# Mutating a minibinder against a DUF6894 domain

The target is a DUF6894 domain-containing protein from Methylobacteriaceae, possibly just one domain of it.

Target sequence: MPRYYFDIDDSISIHDEQGQDFSDSAAAQAEAFRRAAVYGGDPANLEKSGVIVVTVRDGPDSVVVRVRLICQVDDRKPGAGANSGVQGSMPHVA

Starting binder, 66 residues: SDRELMERFAEELLDNFARNNGLSPEEVEKYFYEIREAIASAVDSSARLRLSAKGKDYYFYLYLER

Computed backbone of the complex, before any changes:
């Protein structure tokens, strides 16, 4: 089975020197997507907006794909889309 | 296909997000439909997803580079 390497770049960069064996490139690419999904599914990893890049290699300088995930966090408050200072005074004329 | 990979990503993302944030089954089902619609309307090799928990909105932008 071919060996693929998964470099992880978020707040630190980790170069994978061990690798994992997969049946083909498609299987390795699916694993990269799974790793990105695990990262993005845990808001603790993105306490504020963040980025992770998972790079799949099949050799020292041979990149198969890069999976980039950007997470933006926005505090949602009832009525917060408008200026909150308006609620305590006259309504604005449209 | 890239669409199939993005669908698998989004489902895995939702599953992990729901587990980590304690989403109800009803919330998960709602997001499942929203995610599939977002991917179906996606342009090129990218996806844009929105999930909400505990008063916050999380926007995820996925890009595939070959």
């Amino acid at each position: 089975m071919p060996r693929y390497y998964f470099d992880i770049d978020d707040s630190i960069s980790i170069h994978d020197e061990q690798g994992q064996d997969f049946s083909d490139s498609a299987a390795a690419q699916a694993e990269a997507f799974r790793r990105a999904a695990v990262y993005g599914g845990d808001p603790a990893n993105l306490e504020k907006s963040g980025v992770i890049v998972v790079t799949v290699r099949d050799g020292p300088d041979s990149v198969v794909v890069r999976v980039r995930l950007i997470c933006q966090v926005d505090d949602r408050k009832p009525g917060a889309g408008a200026n909150s200072g308006v609620q305590g005074s006259m309504p604005h004329v449209a | 296909s890239d669409r199939e990979l993005m669908e698998r990503f989004a489902e895995e993302l939702l599953d992990n997000f729901a587990r980590n944030n304690g989403l109800s089954p009803e919330e998960v089902e709602k997001y499942f439909y929203e995610i599939r619609e977002a991917i179906a309307s996606a342009v090129d090799s990218s996806a844009r997803l929105r999930l909400s928990a505990k008063g916050k909105d999380y926007y995820f932008y996925l890009y595939l580079e070959r």

The site combines a target helix, around F33 to G41, with a strand running from V64 to D75. The binder lays its first helix against the former and pairs its second strand with the latter. All structures here are models, and every outcome is a prediction drawn from them rather than a measurement.

Mutations always refer to the binder. Each mutant is built on the running best and compared with it.

## L62V

Strand residue L62 packs against target F33 and L69. What does a smaller valine do?

Result: The mutant ranks about level in silico, so leucine stays. V62 only grazes target F33, V67, R68 and L69, suggesting that tight packing here is dispensable.

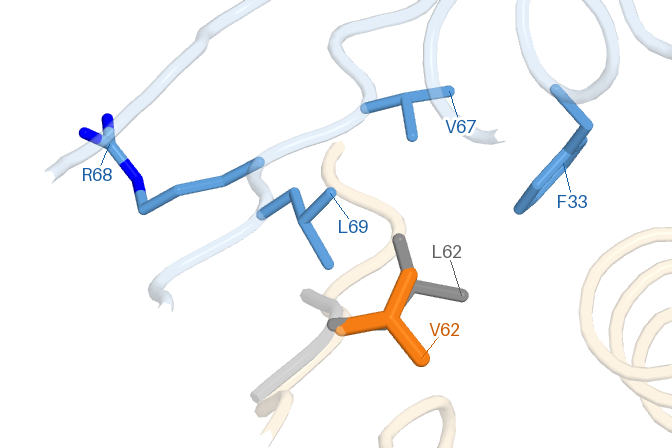
L62V near target F33, V67, R68 and L69, with the old side chain gray, the new one orange and target residues blue. Here and below, any dashes link polar atoms that lie close in one sampled model; the text follows the consensus of the predictions, so the two can differ.

## S41E

S41, in the second helix, has no steady target contact. Does adding a negative charge matter?

Result: Little changes in silico, and serine is retained. E41 finds no steady partner either, which probably explains the tie.

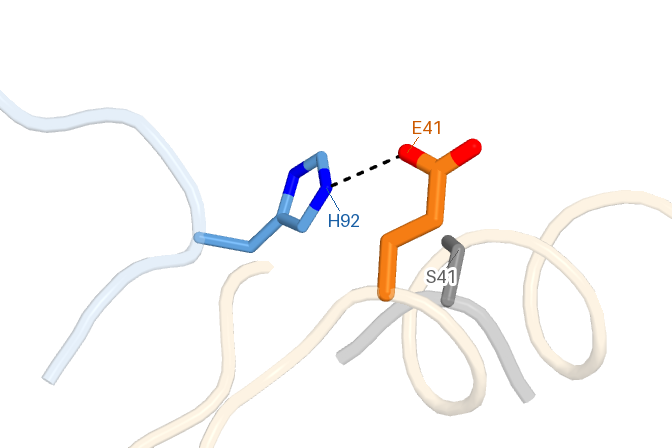
S41E with target H92.

## S52Q

S52, in the first strand, just brushes target R76. How does a longer glutamine fare?

Result: It holds roughly even in silico and is not kept. Q52 still only brushes target R76, so its extra reach apparently adds little.

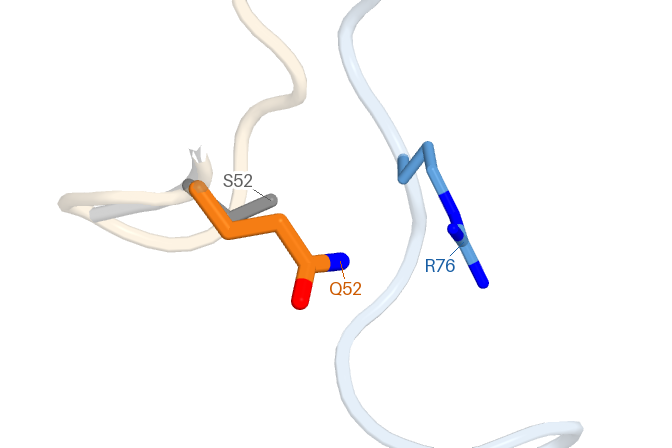
S52Q with target R76.

## L5I, E12K and L13Q

In the first helix, L5 meets target A30 and F33, E12 meets target R34 and A37, and L13 meets target A37 and G40. What happens when all three change?

Result: The mutant underperforms in silico and is dropped. I5 keeps only target F33, and K12 hardly reaches target A37. Q13 hydrogen-bonds to the target G40 backbone but leaves target A37. Thinner packing between the helices may be the cost, though no mutation is isolated.

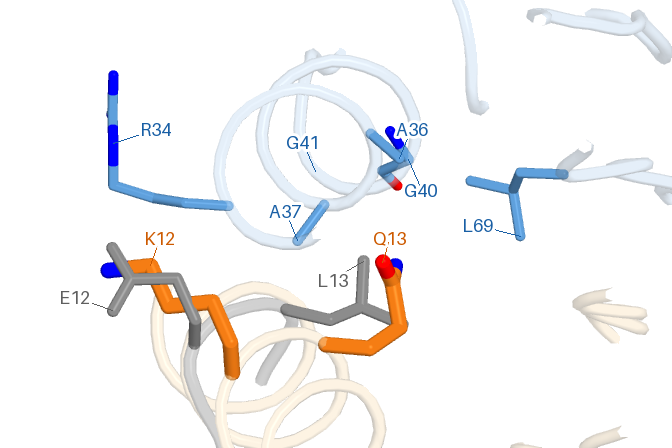
L13Q and E12K with target R34, A37, G40 and neighbors.

## N21I, K56Y and Y61Q

N21 has no steady contact, K56 lies against target V73 and D75, and Y61 covers target I70 and Q72. How do these replacements fare together?

Result: They underperform in silico and are discarded. I21 grazes target P43, and Y56 keeps the lysine's partners. Q61 preserves the backbone bond to target I70 but loses the side-chain packing, a plausible contributor. Binder F60 and L62 also lose some packing.

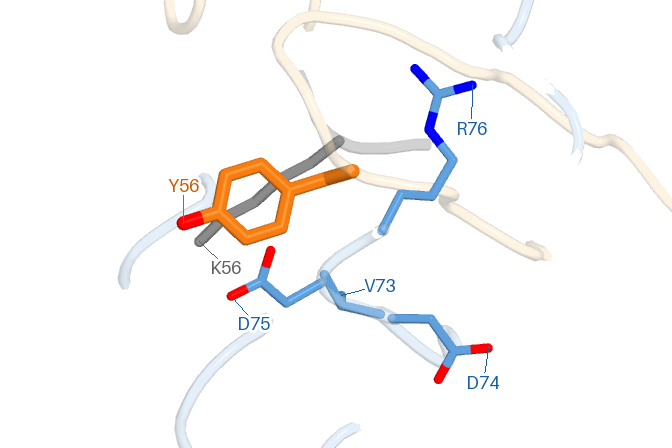
K56Y with target V73, D74, D75 and R76.

## Y61F and R66E

Y61 packs on target I70 and Q72, while terminal R66 hydrogen-bonds to target Q29 and rests on target V65. What follows from removing a hydroxyl and reversing a charge?

Result: This pair underperforms in silico, leaving the start as the running best. F61 holds target I70 but not Q72, and E66 has no steady partner. Those losses may outweigh gains elsewhere, but the two mutations cannot be separated.

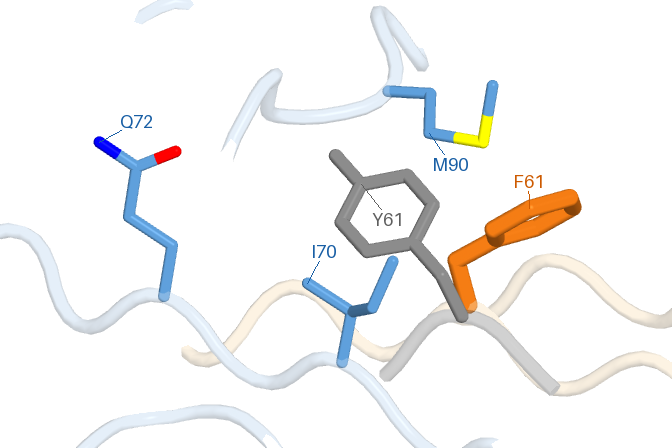
Y61F with target I70, Q72 and M90.

## F60Y

Strand residue F60 sits among target G40, L46, L69 and C71. What does an added hydroxyl do?

Result: F60Y outperforms in silico and becomes the running best. The ring gives up target L46 but keeps its other partners, and Y60 hydrogen-bonds to the target G40 backbone. Glycine leaves its backbone accessible, so tyrosine likely benefits by combining greasy packing with a polar anchor.

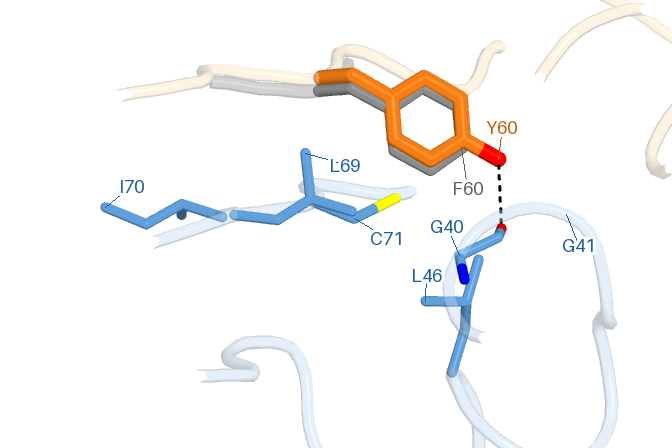
F60Y with target G40, L46, L69, C71 and neighbors.

## F17I and Y60W

Helix residue F17 skims target G41, and Y60 bonds to target G40 while packing on target L69 and C71. How do isoleucine and tryptophan compare?

Result: The mutant underperforms in silico and is set aside. W60 keeps the hydrogen bond and adds target L46, while I17 still skims target G41. Binder Y58 loses target C71, perhaps displaced by the larger ring, but either mutation could be responsible.

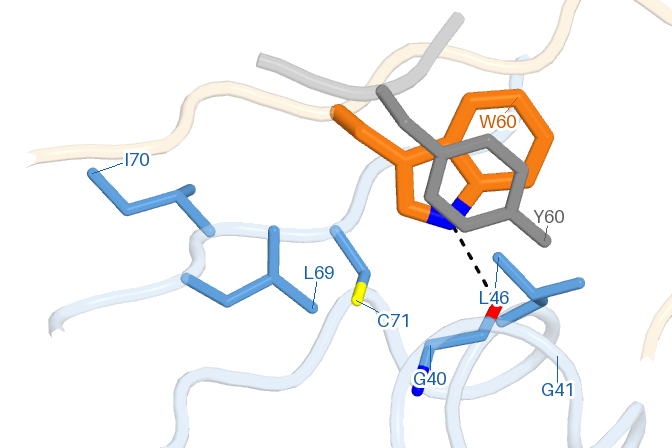
Y60W with target G40, L46, L69, C71 and neighbors.

## N16D and K56R

N16 rests on target V38, and K56 on target V73 and D75. What do aspartate and arginine bring?

Result: The ranking barely moves in silico, and neither is adopted. D16 keeps its contact, and R56 forms a salt bridge with target D75. Packing lost by binder Y58 and Y63 may offset that bridge.

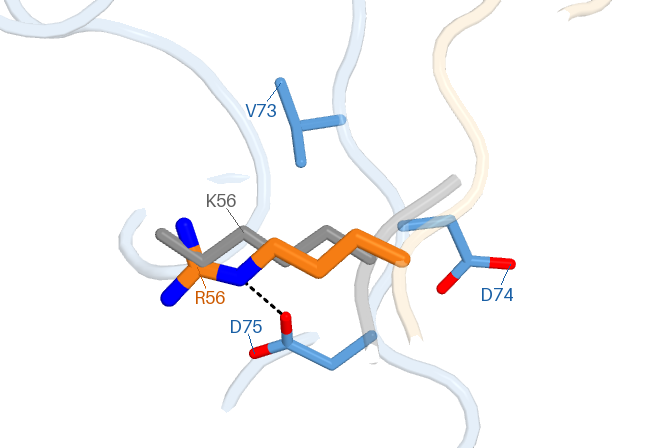
K56R with target V73, D74 and D75.

## L5A, V43P and Y59N

L5 now touches target Q29, A30 and F33, loop residue V43 has no steady contact, and Y59 pairs with the target Q72 backbone. What happens when all three are replaced?

Result: The mutant outperforms in silico, and all three carry forward. N59 keeps the pairing and adds hydrogen bonds to target Q72 and D74, as suits a small amide beside polar partners. A5 retains only target F33, while binder F9 and L13 newly reach target V67 and L69, respectively. P43 stays off the interface but may stiffen its loop. No one mutation can take the credit.

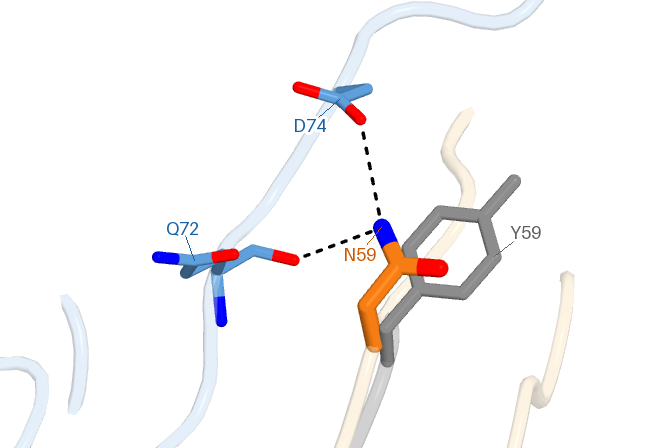
Y59N with target Q72 and D74.

## R8Y, K56M and Y61L

R8 lies on target A30 and F33, K56 now forms a salt bridge with target D75, and Y61 covers target I70 and Q72. How do more hydrophobic choices fare?

Result: They roughly match the running best in silico and are not kept. Y8 keeps the same partners, M56 packs on target V73 and D75 without the bridge, and L61 holds target I70 but not Q72. Preserved packing may be enough at these positions.

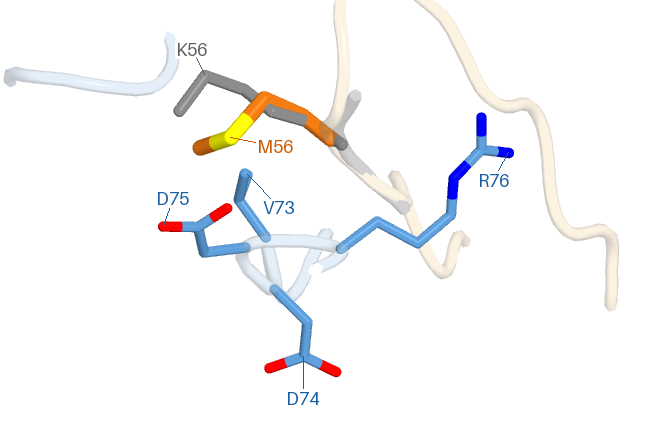
K56M with target V73, D74, D75 and R76.

## E12L and D44P

E12 now only grazes target F33, R34 and A37, and loop residue D44 has no steady contact. What do leucine and proline do?

Result: Together they outperform in silico, giving a new running best. L12 packs against target F33, whose ring plausibly suits leucine better than a charged glutamate. P44 makes no steady contact but could restrain the loop, so the gain may come from either.

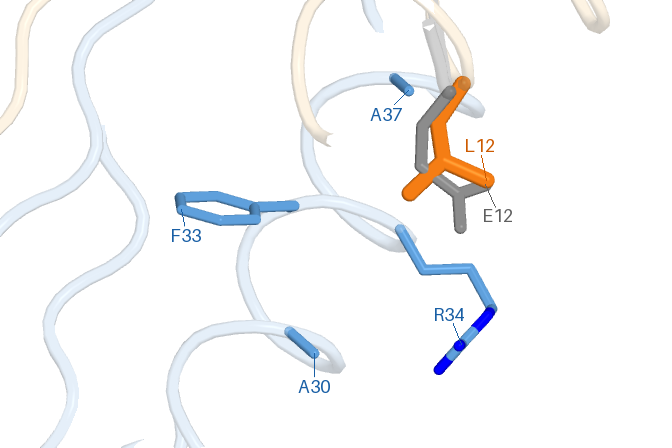
E12L with target A30, F33, R34 and A37.

## F9W, Y61W and L62F

F9 nestles among target F33, A36, V67 and L69, Y61 rests on target I70, and L62 on target L69. What happens with a larger side chain at each?

Result: The combination underperforms in silico and is dropped. Old partners remain, W9 adds target R68, and W61 adds target P91, but binder L13 loses target L69. Crowding is possible, though the contacts offer no clear explanation.

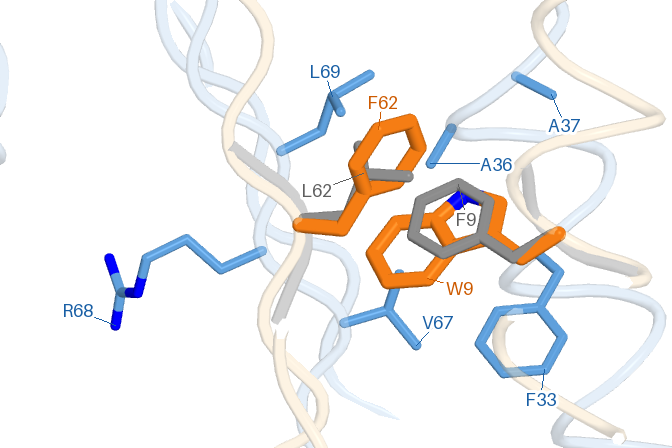
F9W and L62F with target F33, V67, L69 and neighbors, the old binder overlaid on the new pose.

## A5E, F9M and Y61Q

A5 and F9 both meet target F33, F9 also reaches target A36, V67 and L69, and Y61 covers target I70. How do flexible replacements compare?

Result: These underperform in silico and are not carried forward. E5 hydrogen-bonds to target Q29, but M9 loses target A36 and L69, Q61 stops packing on target I70, and binder L12 leaves target F33. The combined loss of hydrophobic contact likely outweighs the new bond.

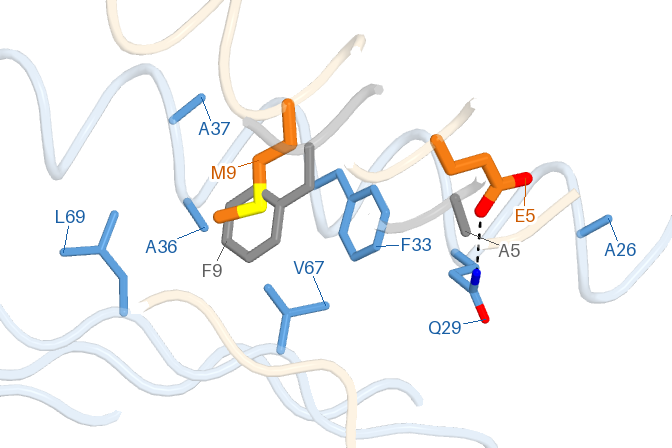
F9M and A5E with target Q29, F33, A36, V67, L69 and neighbors.

## Y60T, L64R and E65A

Y60 anchors to target G40, L64 packs on target F33, and E65 forms a salt bridge with target R68. What follows from changing all three strand positions?

Result: The mutant underperforms by a wide margin in silico and is discarded. T60 touches only target L69, and A65 keeps its backbone pairing but loses the bridge. R64 bonds to target Q29 as binder R66 lets go of it. Losing the tyrosine anchor probably matters, given F60Y, but is not isolated here.

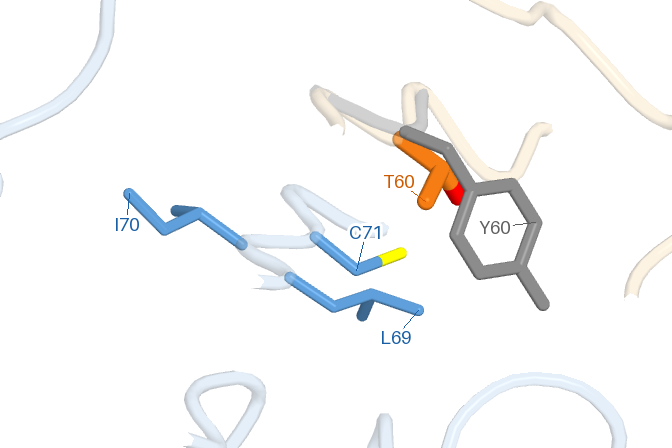
Y60T with target L69, I70 and C71, the old binder overlaid on the new pose.

## F17L

F17 makes only glancing contact with target G41. What does leucine do on its own?

Result: F17L underperforms heavily in silico, so phenylalanine stays. L17 packs on target G41, yet binder N16 and Y58 lose packing, and binder N59 loses a hydrogen bond to target Q72. The ring may support the binder's own shape, which could also bear on the earlier F17I mutant.

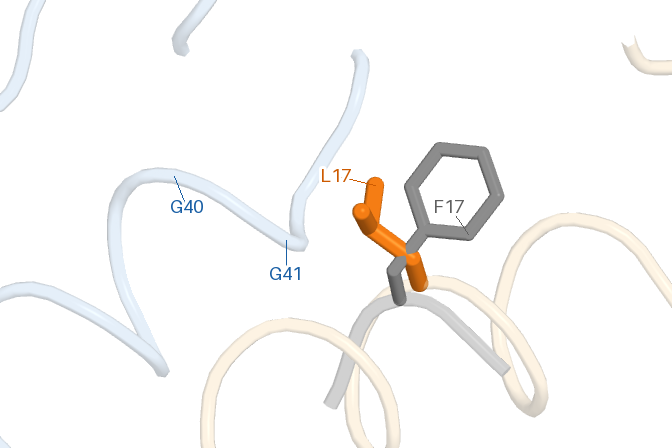
F17L with target G40 and G41.

## R66T

R66 bonds to target Q29 and rests on target V65. How does a short threonine fare?

Result: It is about a tie in silico, and arginine remains. T66 merely brushes target V64 and V65, suggesting that the terminal hydrogen bond contributes little.

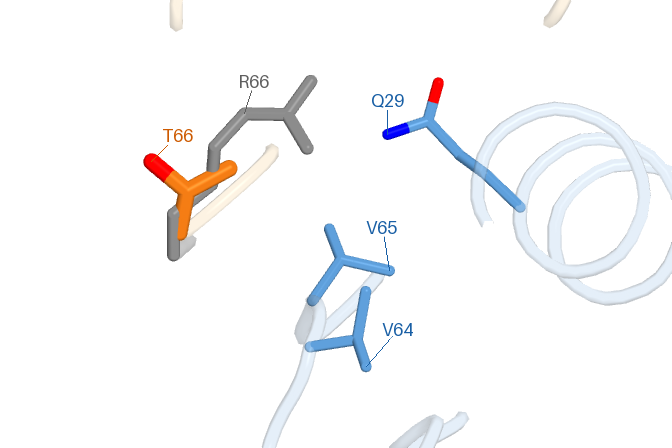
R66T with target Q29, V64 and V65.

## The overall best

The best design carries L5A, E12L, V43P, D44P, Y59N and F60Y. It far outperforms the start in silico, and its interface is predicted with confidence.

Final sequence: SDREAMERFAELLLDNFARNNGLSPEEVEKYFYEIREAIASAPPSSARLRLSAKGKDYNYYLYLER

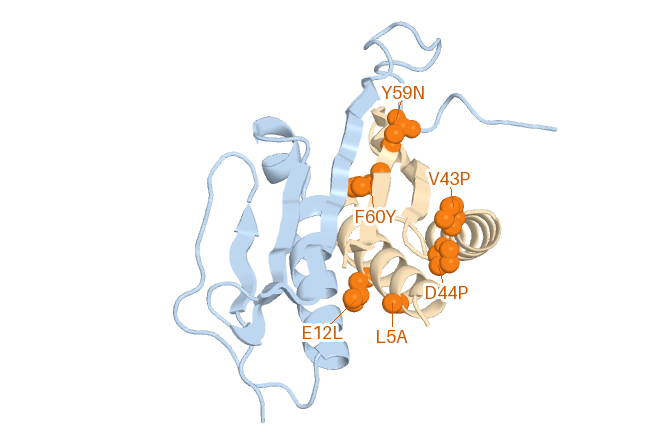
The final complex, with the target pale blue, the binder pale orange and side chains that differ from the start as orange spheres.

## What does this target want from a binder?

The predictions favor a binder strand, spanning G55 to E65, that pairs with the target backbone from R76 to R66. Its best-supported side chain is tyrosine at 60, packing on target L69 and C71 while bonding to target G40. Favored designs also have a small polar residue at 59, a hydrophobic side chain at 61 over target I70, and glutamate at 65 opposite target R68.

Along the binder helix, the models favor hydrophobic A5, F9, L12 and L13 around target F33, A37 and L69. They also favor phenylalanine at 17, despite its slight contact. Prolines at 43 and 44 accompany gains but are never tested alone.

Binder positions 41, 52, 62 and 66 tolerate the single mutations tried. The predictions argue against F17L and, less directly, against glutamine at 13 or 61, threonine at 60, and crowding the interface with tryptophans.